The target was a BlaI/MecI/CopY family transcriptional regulator from Eubacteriales.

Target sequence: MNNKLSPTEYQFMEIIWEHPDGVSSFDIYNQFSQSLSAKSTILSRIVKKGYARCEHKGKQVYYYANLTKRDYEKLIIQEDIKQKMGFNSFQKLFAAFCGKKGLTENQANQLRKLIEEMEDDE

Starting nanobody, numbered sequentially along the chain: QVQLVESGGGLVQPGGSLRLSCVASGFTLGGSQMNWFRQAPGKEREFVAGVFILFSRIYYADSVKGRFTVSRDDAKNTVYLQMNSLKPEDTGVYYCKRQDIFSPDQLWGQGTQVTVSS

Predicted complex (target, then binder):
């Protein structure tokens, strides 16, 4: 199970990424044709997935990205690598990196390949 | 058993400082998005600050920017919220929340009370 944005959620999130200082729900809604309840549900899902947050400013709700588009794309590439490598292998590499034990040579090579794949997608 | 335990709350005068801790057990921080929320009496819980650990990407609510700082100590599996220049409006129960970056799993701590009053 992954935490990827759906295609529709991604389209909404692209608007949020275009506004680093925040964007109102009204300005997002005006760019799409779904019902108000569907648009609200799409934004709620993005927020629940952790990629955006909302804040009330007066009578308006504003949305802000919690990570850049580039960082999201790196995360998706890492998830694809996890599926190819198997969950346990990826978890061990990720835990070693984050746990400050240092990487084995095999883990370092796997991370290097991940980085190279991200650079190719730029 | 996975859990989050907040501590460091207390009573402080306006202009004062507090440092909150959120200690994680049962998982390592690296695969987490860690957020701080607060809830004043009679109000809804509101976002304060957060971090995507993998990217070291820190973000703040506008109301706390420049006054609050998020940090972490990976060896202690702990995220901190340094709160400076505290105002009465900062009063509330502060919660730490974990979101797994690879699944929809979420976890909340029990909260720690912060009171800013003269």
């Amino acid at each position: 199970m992954n935490n990827k944005l759906s295609p529709t959620e991604y389209q909404f999130m692209e608007i949020i990424w275009e506004h680093p200082d925040g964007v109102s729900s009204f300005d997002i809604y005006n760019q799409f044709s779904q019902s108000l309840s569907a648009k609200s549900t799409i934004l709620s899902r993005i927020v629940k997935k952790g990629y955006a947050r909302c804040e009330h400013k007066g009578k308006q709700v504003y949305y802000y990205a919690n990570l850049t588009k580039r960082d999201y794309e790196k995360l998706i590439i890492q998830e694809d690598i996890k599926q190819k490598m198997g969950f346990n292998s990826f978890q061990k590499l990720f835990a070693a990196f984050c746990g400050k034990k240092g990487l084995t040579e095999n883990q370092a090579n796997q991370l290097r390949k991940l980085i190279e794949e991200m650079e190719d997608d730029e | 058993q996975v859990q989050l335990v907040e501590s460091g709350g207390g009573l402080v005068q306006p202009g004062g400082s507090l440092r909150l801790s959120c200690v994680a057990s049962g998982f390592t921080l690296g695969g987490s998005q860690m957020n701080w929320f607060r809830q004043a009496p009679g109000k809804e819980r509101e976002f304060v600050a957060g971090v995507f650990i993998l990217f070291s990407r820190i973000y703040y609510a506008d109301s706390v920017k420049g006054r609050f700082t998020v940090s972490r100590d990976d060896a202690k599996n702990t995220v901190y919220l340094q709160m400076n220049s505290l105002k009465p409006e900062d009063t509330g129960v502060y919660y730490c929340k974990r979101q797994d970056i690879f699944s929809p799993d979420q976890l909340w701590g029990q909260g720690t009370q912060v009171t800013v009053s003269s």

Every structure and every effect on binding described here was computed, not measured.

The first variant carried G30M in CDR1 and R57Y in CDR2, and its affinity for the target was predicted to fall. In the starting design, G30 lightly brushed target F94 and C98, while R57 skirted the target stretch from A65 to T68. The variant could not be placed reliably, so its contacts were unknown. Either new side chain may have been awkward to fit, and the starting design remained the parent.

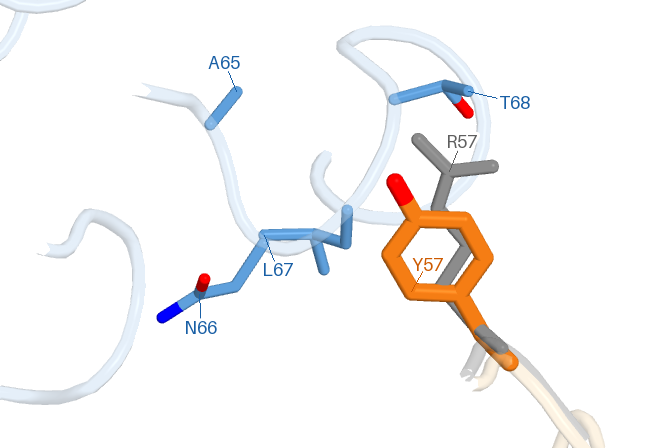
R57Y laid onto the parent's pose near target A65, N66, L67 and T68, with the old side chain in gray, the new one in orange and target residues in blue. In every panel, a dashed line is a polar contact in that particular model; some don't hold up in repeat predictions, and the text doesn't count them.

Owing to F52Y and F102E, the modelled complex weakened. Binder F52 had rested against target Y51, N66 and L67, and F102 in CDR3 against target F90 and F94. No dependable binding mode emerged for the variant. Adding a hydroxyl to one ring and replacing the other with a carboxylate probably made these contacts too polar, though the two effects could not be separated.

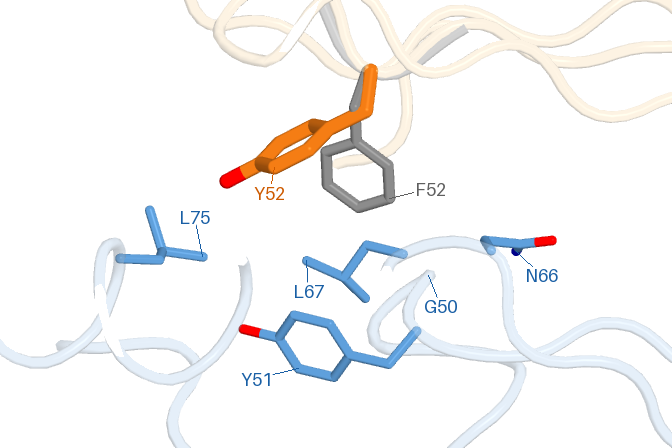
F52Y laid onto the parent's pose, with target G50, Y51, N66, L67 and L75.

The binding prediction for F52I with F102Y was essentially no change. The smaller I52 still met target N66 and L67 but no longer reached Y51. Binder Y102 traded target F90 and F94 for a hydrogen bond to Q78 and a contact with E79. The mutations may each have been neutral or may have offset one another, and neither was kept.

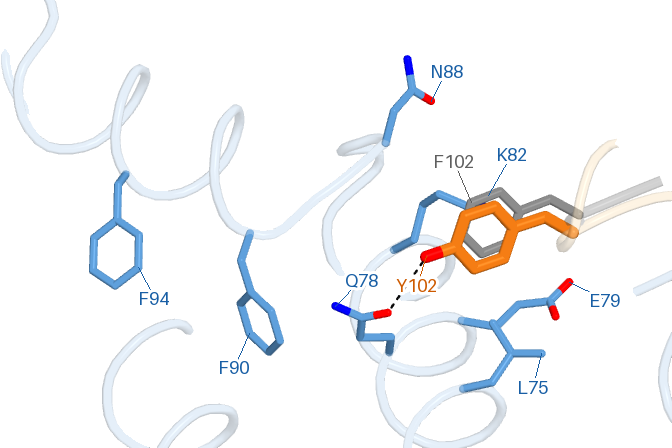
F102Y among target L75, Q78, E79, F90 and F94.

The binder was next changed by R57K and Y59P, and what followed was a predicted impairment of binding. The ring of Y59 had lain against target R53 and N66, whereas R57 made only glancing contact. The variant's placement was uncertain. Proline seemed the likelier cause, since it removes the ring and a backbone hydrogen-bond donor, while lysine preserves the charge of arginine.

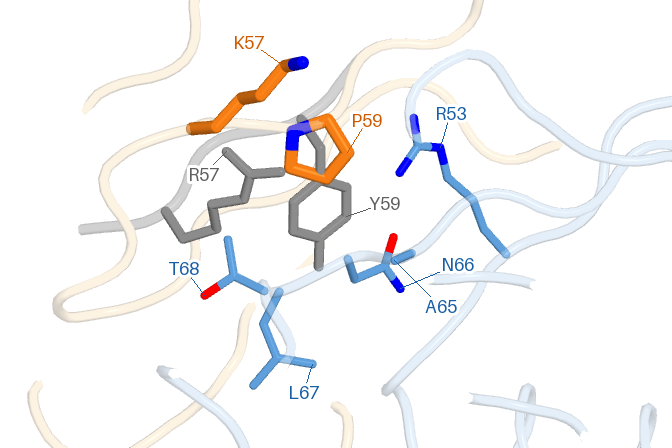
R57K and Y59P laid onto the parent's pose, beside target R53, N66 and L67.

For the binder carrying G30M and G31Y, the computed association was disfavored relative to the parent. Both glycines had sat at the fringe of the interface near target F94, and the larger side chains yielded no trustworthy arrangement. Glycine takes up little room and allows unusual backbone angles, so CDR1 may have needed one of those properties.

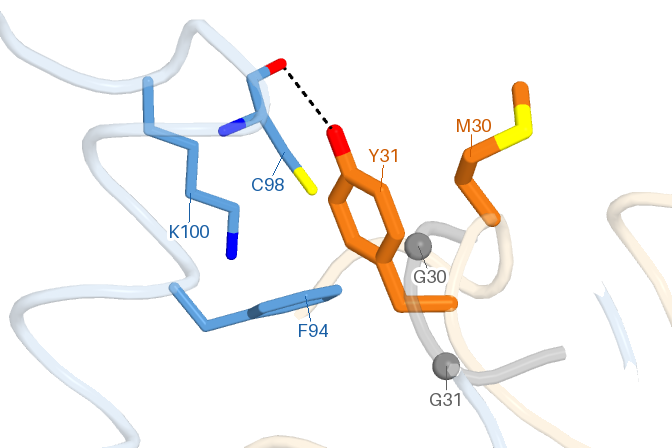
G30M and G31Y near target F94, C98 and K100.

With L54K and P104R, predicted binding came out stronger than for the parent. Binder L54 had made a nonpolar contact with target F94, whereas K54 formed a hydrogen bond to target Q78 and a salt bridge with D121. In CDR3, P104 had only grazed target N3, and R104 settled against target M1. Elsewhere, binder Q99 gained a hydrogen bond to the backbone of target K48, and binder F102 lost its contact with target F90. The new polar links plausibly outweighed the lost hydrophobic contacts. Both mutations were carried forward in the new parent.

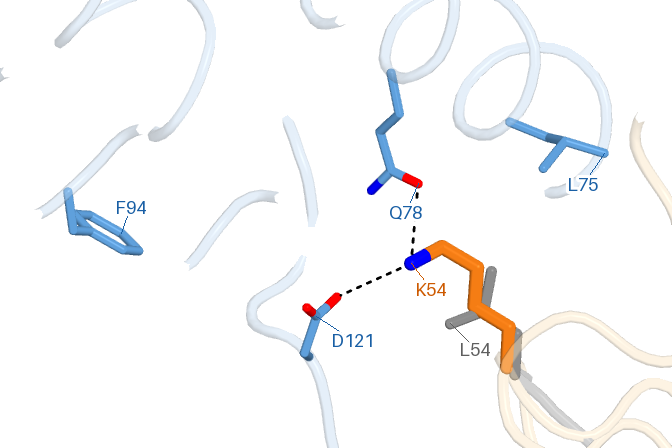
L54K with target L75, Q78, F94 and D121.

When the binder carried Y59D and Q99L, its affinity was predicted to fall sharply. In the parent, Y59 covered target R53 and N66, and Q99 hydrogen-bonded to the backbone of target K48 and K49. The variant had no well-defined pose. Aspartate lacks the broad face of tyrosine, and a leucine side chain cannot form hydrogen bonds, so either mutation could have removed a support.

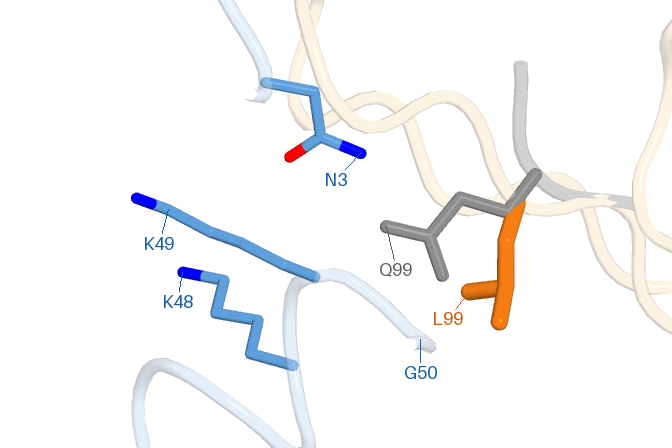
Q99L laid onto the parent's pose, facing target N3, K48, K49 and G50.

As a result of S56H and R57F, the modelled complex weakened greatly. Binder S56 had no consistent partner, but in this parent R57 leaned on target L67 and formed a salt bridge with D71. Phenylalanine could not supply that charge, and histidine may have crowded the CDR2 turn. Without a reliable structure for the variant, both explanations remained tentative.

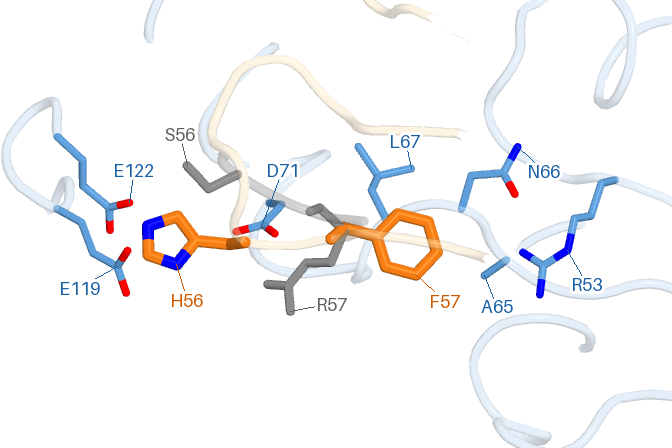
S56H and R57F laid onto the parent's pose, near target N66, L67 and D71.

The computed verdict on F55Y with R57G was a large loss of binding. Binder F55 had pressed against target D71 and L75, next to the salt bridge made by R57, and the variant found no convincing position. Glycine removed the charged side chain and may have loosened the loop, while the added hydroxyl at 55 may have been costly to bury.

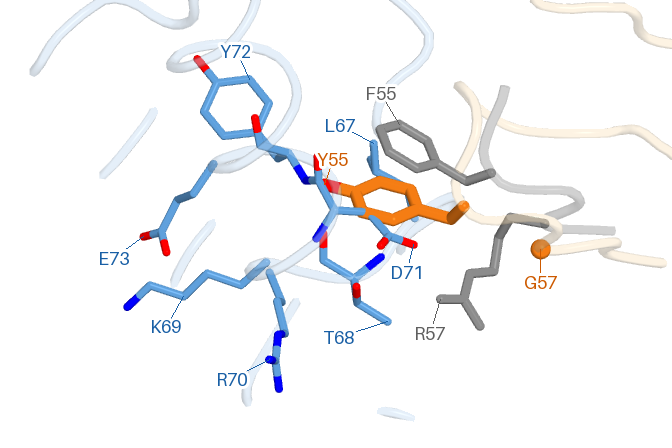
F55Y and R57G laid onto the parent's pose, along target L67 through E73.

The mutations I101N and F102Y were then made in CDR3, and the predicted result was severe impairment. Binder I101 had contacted target L75, while F102 touched target L75 and E79 and shared a backbone hydrogen bond with N3. The new contacts could not be established. Because F102Y had appeared earlier in a neutral variant, suspicion fell on placing a polar asparagine against the target's leucine.

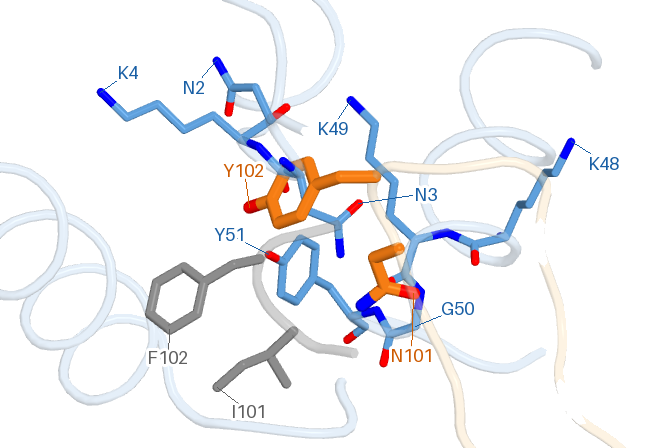
I101N and F102Y laid onto the parent's pose, with target N2, N3, K49 and Y51.

For the variant with Y59F and S103I, the modelled association was strongly disfavored relative to the parent. Binder Y59 had lain on target R53 and N66, and S103 against target M1. Phenylalanine kept the ring, and neither lost hydroxyl had shown a hydrogen bond to the target. The variant's pose was unresolved, and the old contacts did not explain so large a drop.

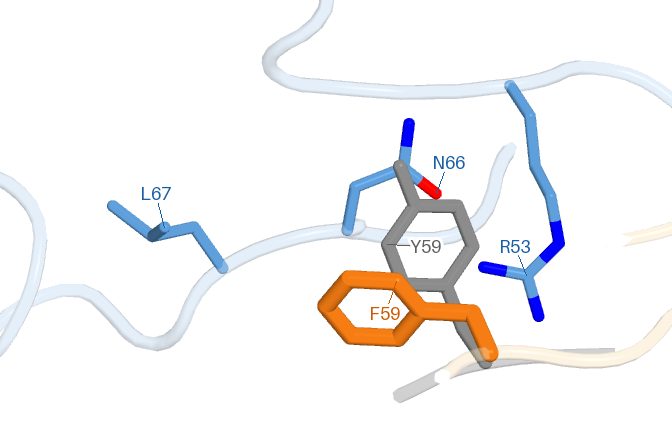
Y59F beside target R53, N66 and L67.

With Q33D and D100Q, predicted binding came out far weaker than for the parent. Binder Q33 had nestled against target G50 and hydrogen-bonded to its backbone, whereas D100 only skimmed target N3. No credible complex was obtained. Aspartate is shorter than glutamine and lacks its amide donor, so it probably could not keep that bond, although the mutation at 100 might also have disturbed CDR3.

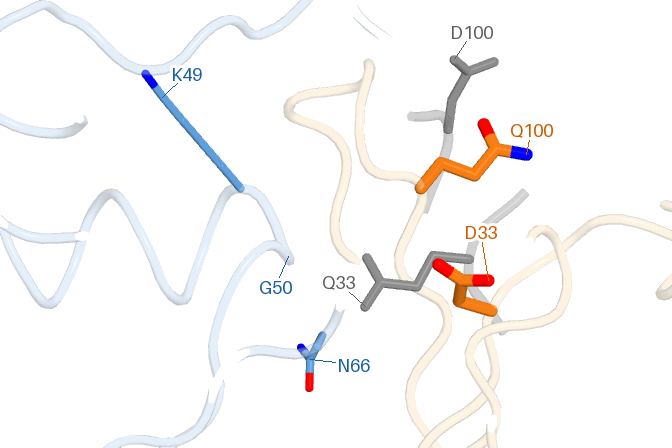
Q33D and D100Q with target K49, G50 and N66.

Given F52Y and Y59F, the binder was expected to lose much of its affinity. The original rings had together covered target Y51, R53, N66 and L67. This pair merely moved a hydroxyl from one ring to the other, yet the binder could no longer be positioned with any certainty. Each mutation had now appeared in two unfavorable variants, suggesting sensitivity to small changes, though neither was tested alone.

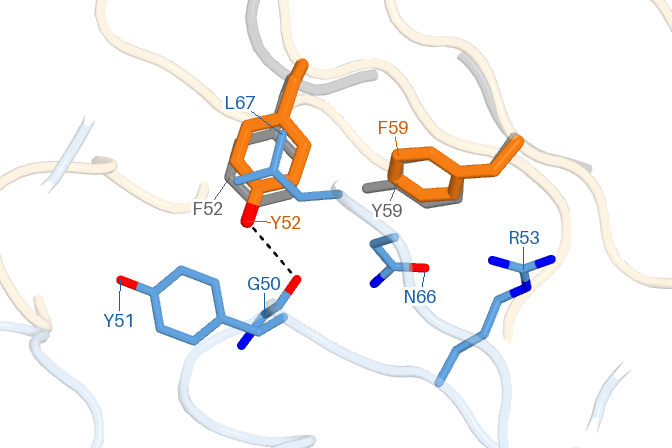
F52Y and Y59F against target G50, Y51, R53, N66 and L67.

Owing to I101V and F102Y, the modelled complex strengthened. Binder V101 preserved the contact with target L75. Y102 still touched target L75 and E79, and although the backbone bond to N3 was absent, it now met Q78 and hydrogen-bonded to it. This variant differed from the one with I101N and F102Y only at position 101, so valine was clearly preferred to asparagine, presumably because a nonpolar side chain suited target L75. The gain over the parent belonged to the pair, and both mutations were kept.

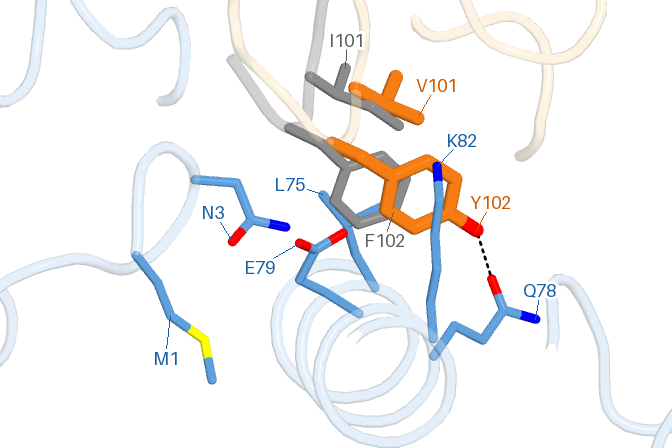
I101V and F102Y with target N3, L75, Q78 and E79.

The binding prediction for Y59R with Q99S was a heavy loss. Binder Y59 had contacted target R53 and N66, and Q99 had bonded to the backbone of target K48. The variant gave no reliable geometry, but arginine would have brought a positive charge close to target R53, and serine was probably too short to reach the target backbone.

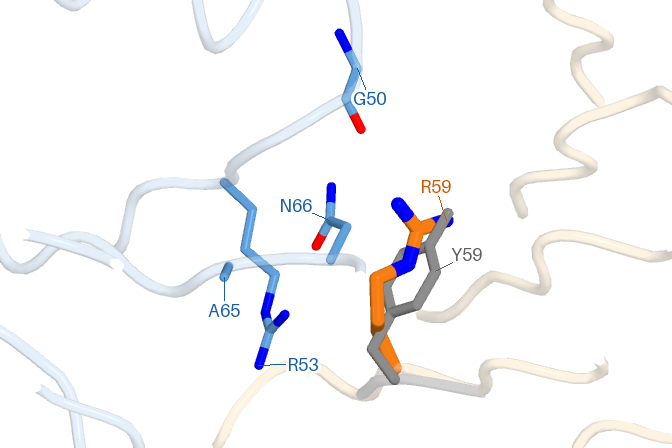
Y59R laid onto the parent's pose, near target G50, R53, A65 and N66.

The binder was then altered by S103T and R104G, and a predicted enhancement of binding followed. In the parent, S103 had no stable contact, while R104 lay against target N3 and Y51 and hydrogen-bonded to the backbone of K49. Afterwards, T103 only brushed target N2 and N3, and G104 grazed N3. These sparser contacts did not explain the gain, though glycine may have let CDR3 settle more comfortably. This variant became the parent.

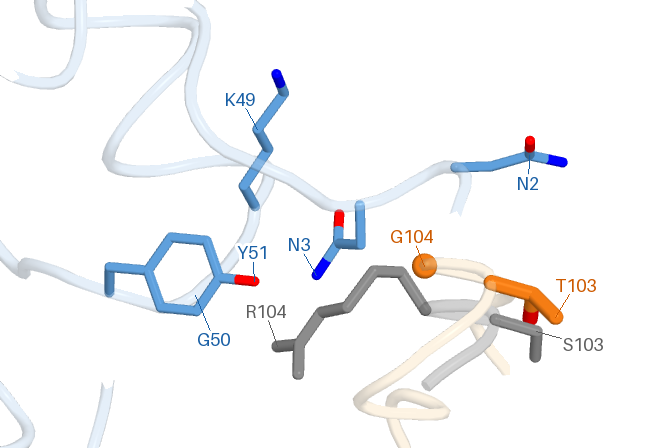
S103T and R104G near target N2, N3, K49, G50 and Y51.

For the binder carrying G30S and I53V, the computed association was on par with the parent. Neither position engaged the target consistently, before or after. Nearby, binder F55 picked up target L67 as R57 let go of it, F52 lost target N66, and Y60 lost its backbone hydrogen bond to target R53. The interface apparently absorbed these shifts, and the parent was retained.

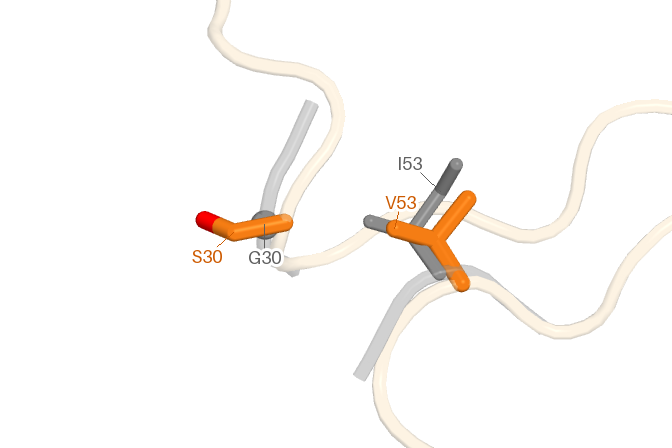
G30S and I53V, with no target residue close enough to be drawn.

With Y102I and T103K, predicted binding came out about equal to that of the parent. Binder I102 maintained the contacts with target L75 and E79 and the backbone hydrogen bond with N3, though not the one with N2. K103, like threonine, stayed at the margin near target N2 and N3. Position 102 thus seemed to need nonpolar bulk more than a ring. The mutations were not adopted.

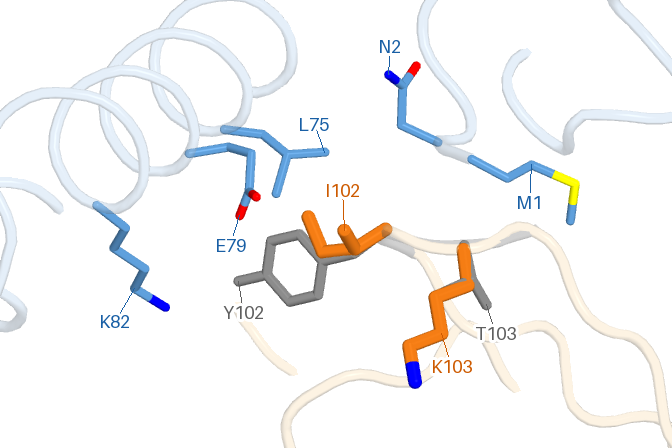
Y102I and T103K with target M1, N2, L75, E79 and K82.

When the binder carried F52W and R57T, its affinity was predicted to hold steady. The larger W52 retained target Y51, N66 and L67 and also reached L75, while T57 gave up the contact with target L67 and the salt bridge with D71. Among other shifts, binder F55 gained target L67 and binder V101 lost target L75. Broader aromatic contact may have compensated for the missing salt bridge, or that bridge may have mattered little. The parent stayed unchanged.

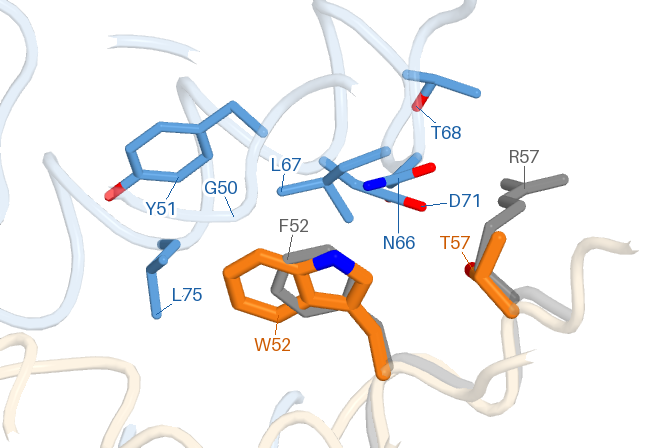
F52W and R57T among target Y51, N66, L67, D71 and L75.

The best design overall combined L54K, I101V, F102Y, S103T and P104G, the last reached by way of arginine. It was predicted to bind far better than the starting nanobody, with a confidently modelled interface.

Final sequence: QVQLVESGGGLVQPGGSLRLSCVASGFTLGGSQMNWFRQAPGKEREFVAGVFIKFSRIYYADSVKGRFTVSRDDAKNTVYLQMNSLKPEDTGVYYCKRQDVYTGDQLWGQGTQVTVSS

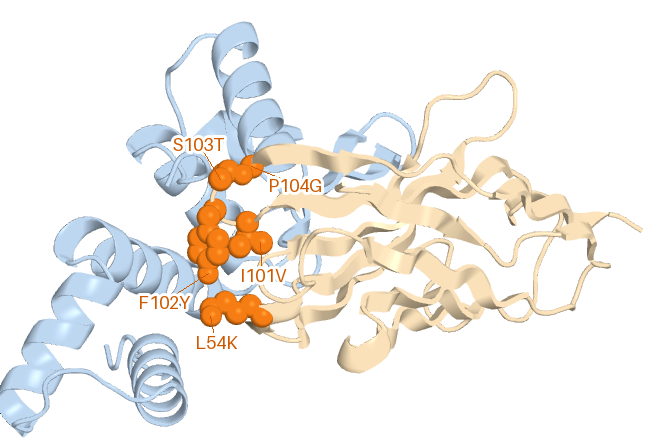
The whole final complex, with the target in pale blue, the binder in pale orange and the side chains that differ from the start as orange spheres.

Against this target, the predictions favored nonpolar side chains over target Y51, L67 and the helix face around L75. On the binder, that meant a hydrophobic residue at 52, phenylalanine at 55, valine or isoleucine at 101, and a bulky residue such as tyrosine at 102. Isoleucine and tryptophan could each replace F52 in paired mutations, without a net gain. Binder Y59 and framework F47 covered target R53, and every variant that replaced Y59 fared worse, although each also carried a second mutation.

Around that core, the favored design used polar side chains with enough reach. Binder Q33, Q99 and Q106 hydrogen-bonded to the target backbone from K48 to G50, K54 bonded to target Q78, and framework D62 engaged target K57 and Y64. Binder R57 paired with target D71, but threonine was tolerated there alongside W52. In CDR3, the backbone of Y102 met target N2 and N3, and the compact T103 and G104 were preferred as a pair.

The predictions argued most directly against a polar asparagine at binder position 101. With less certainty, because the mutations came in pairs, they also disfavored tyrosine at 52, a negative charge at 102, bulky residues at 30 and 31, and the loss of Q33, Y59 or Q99.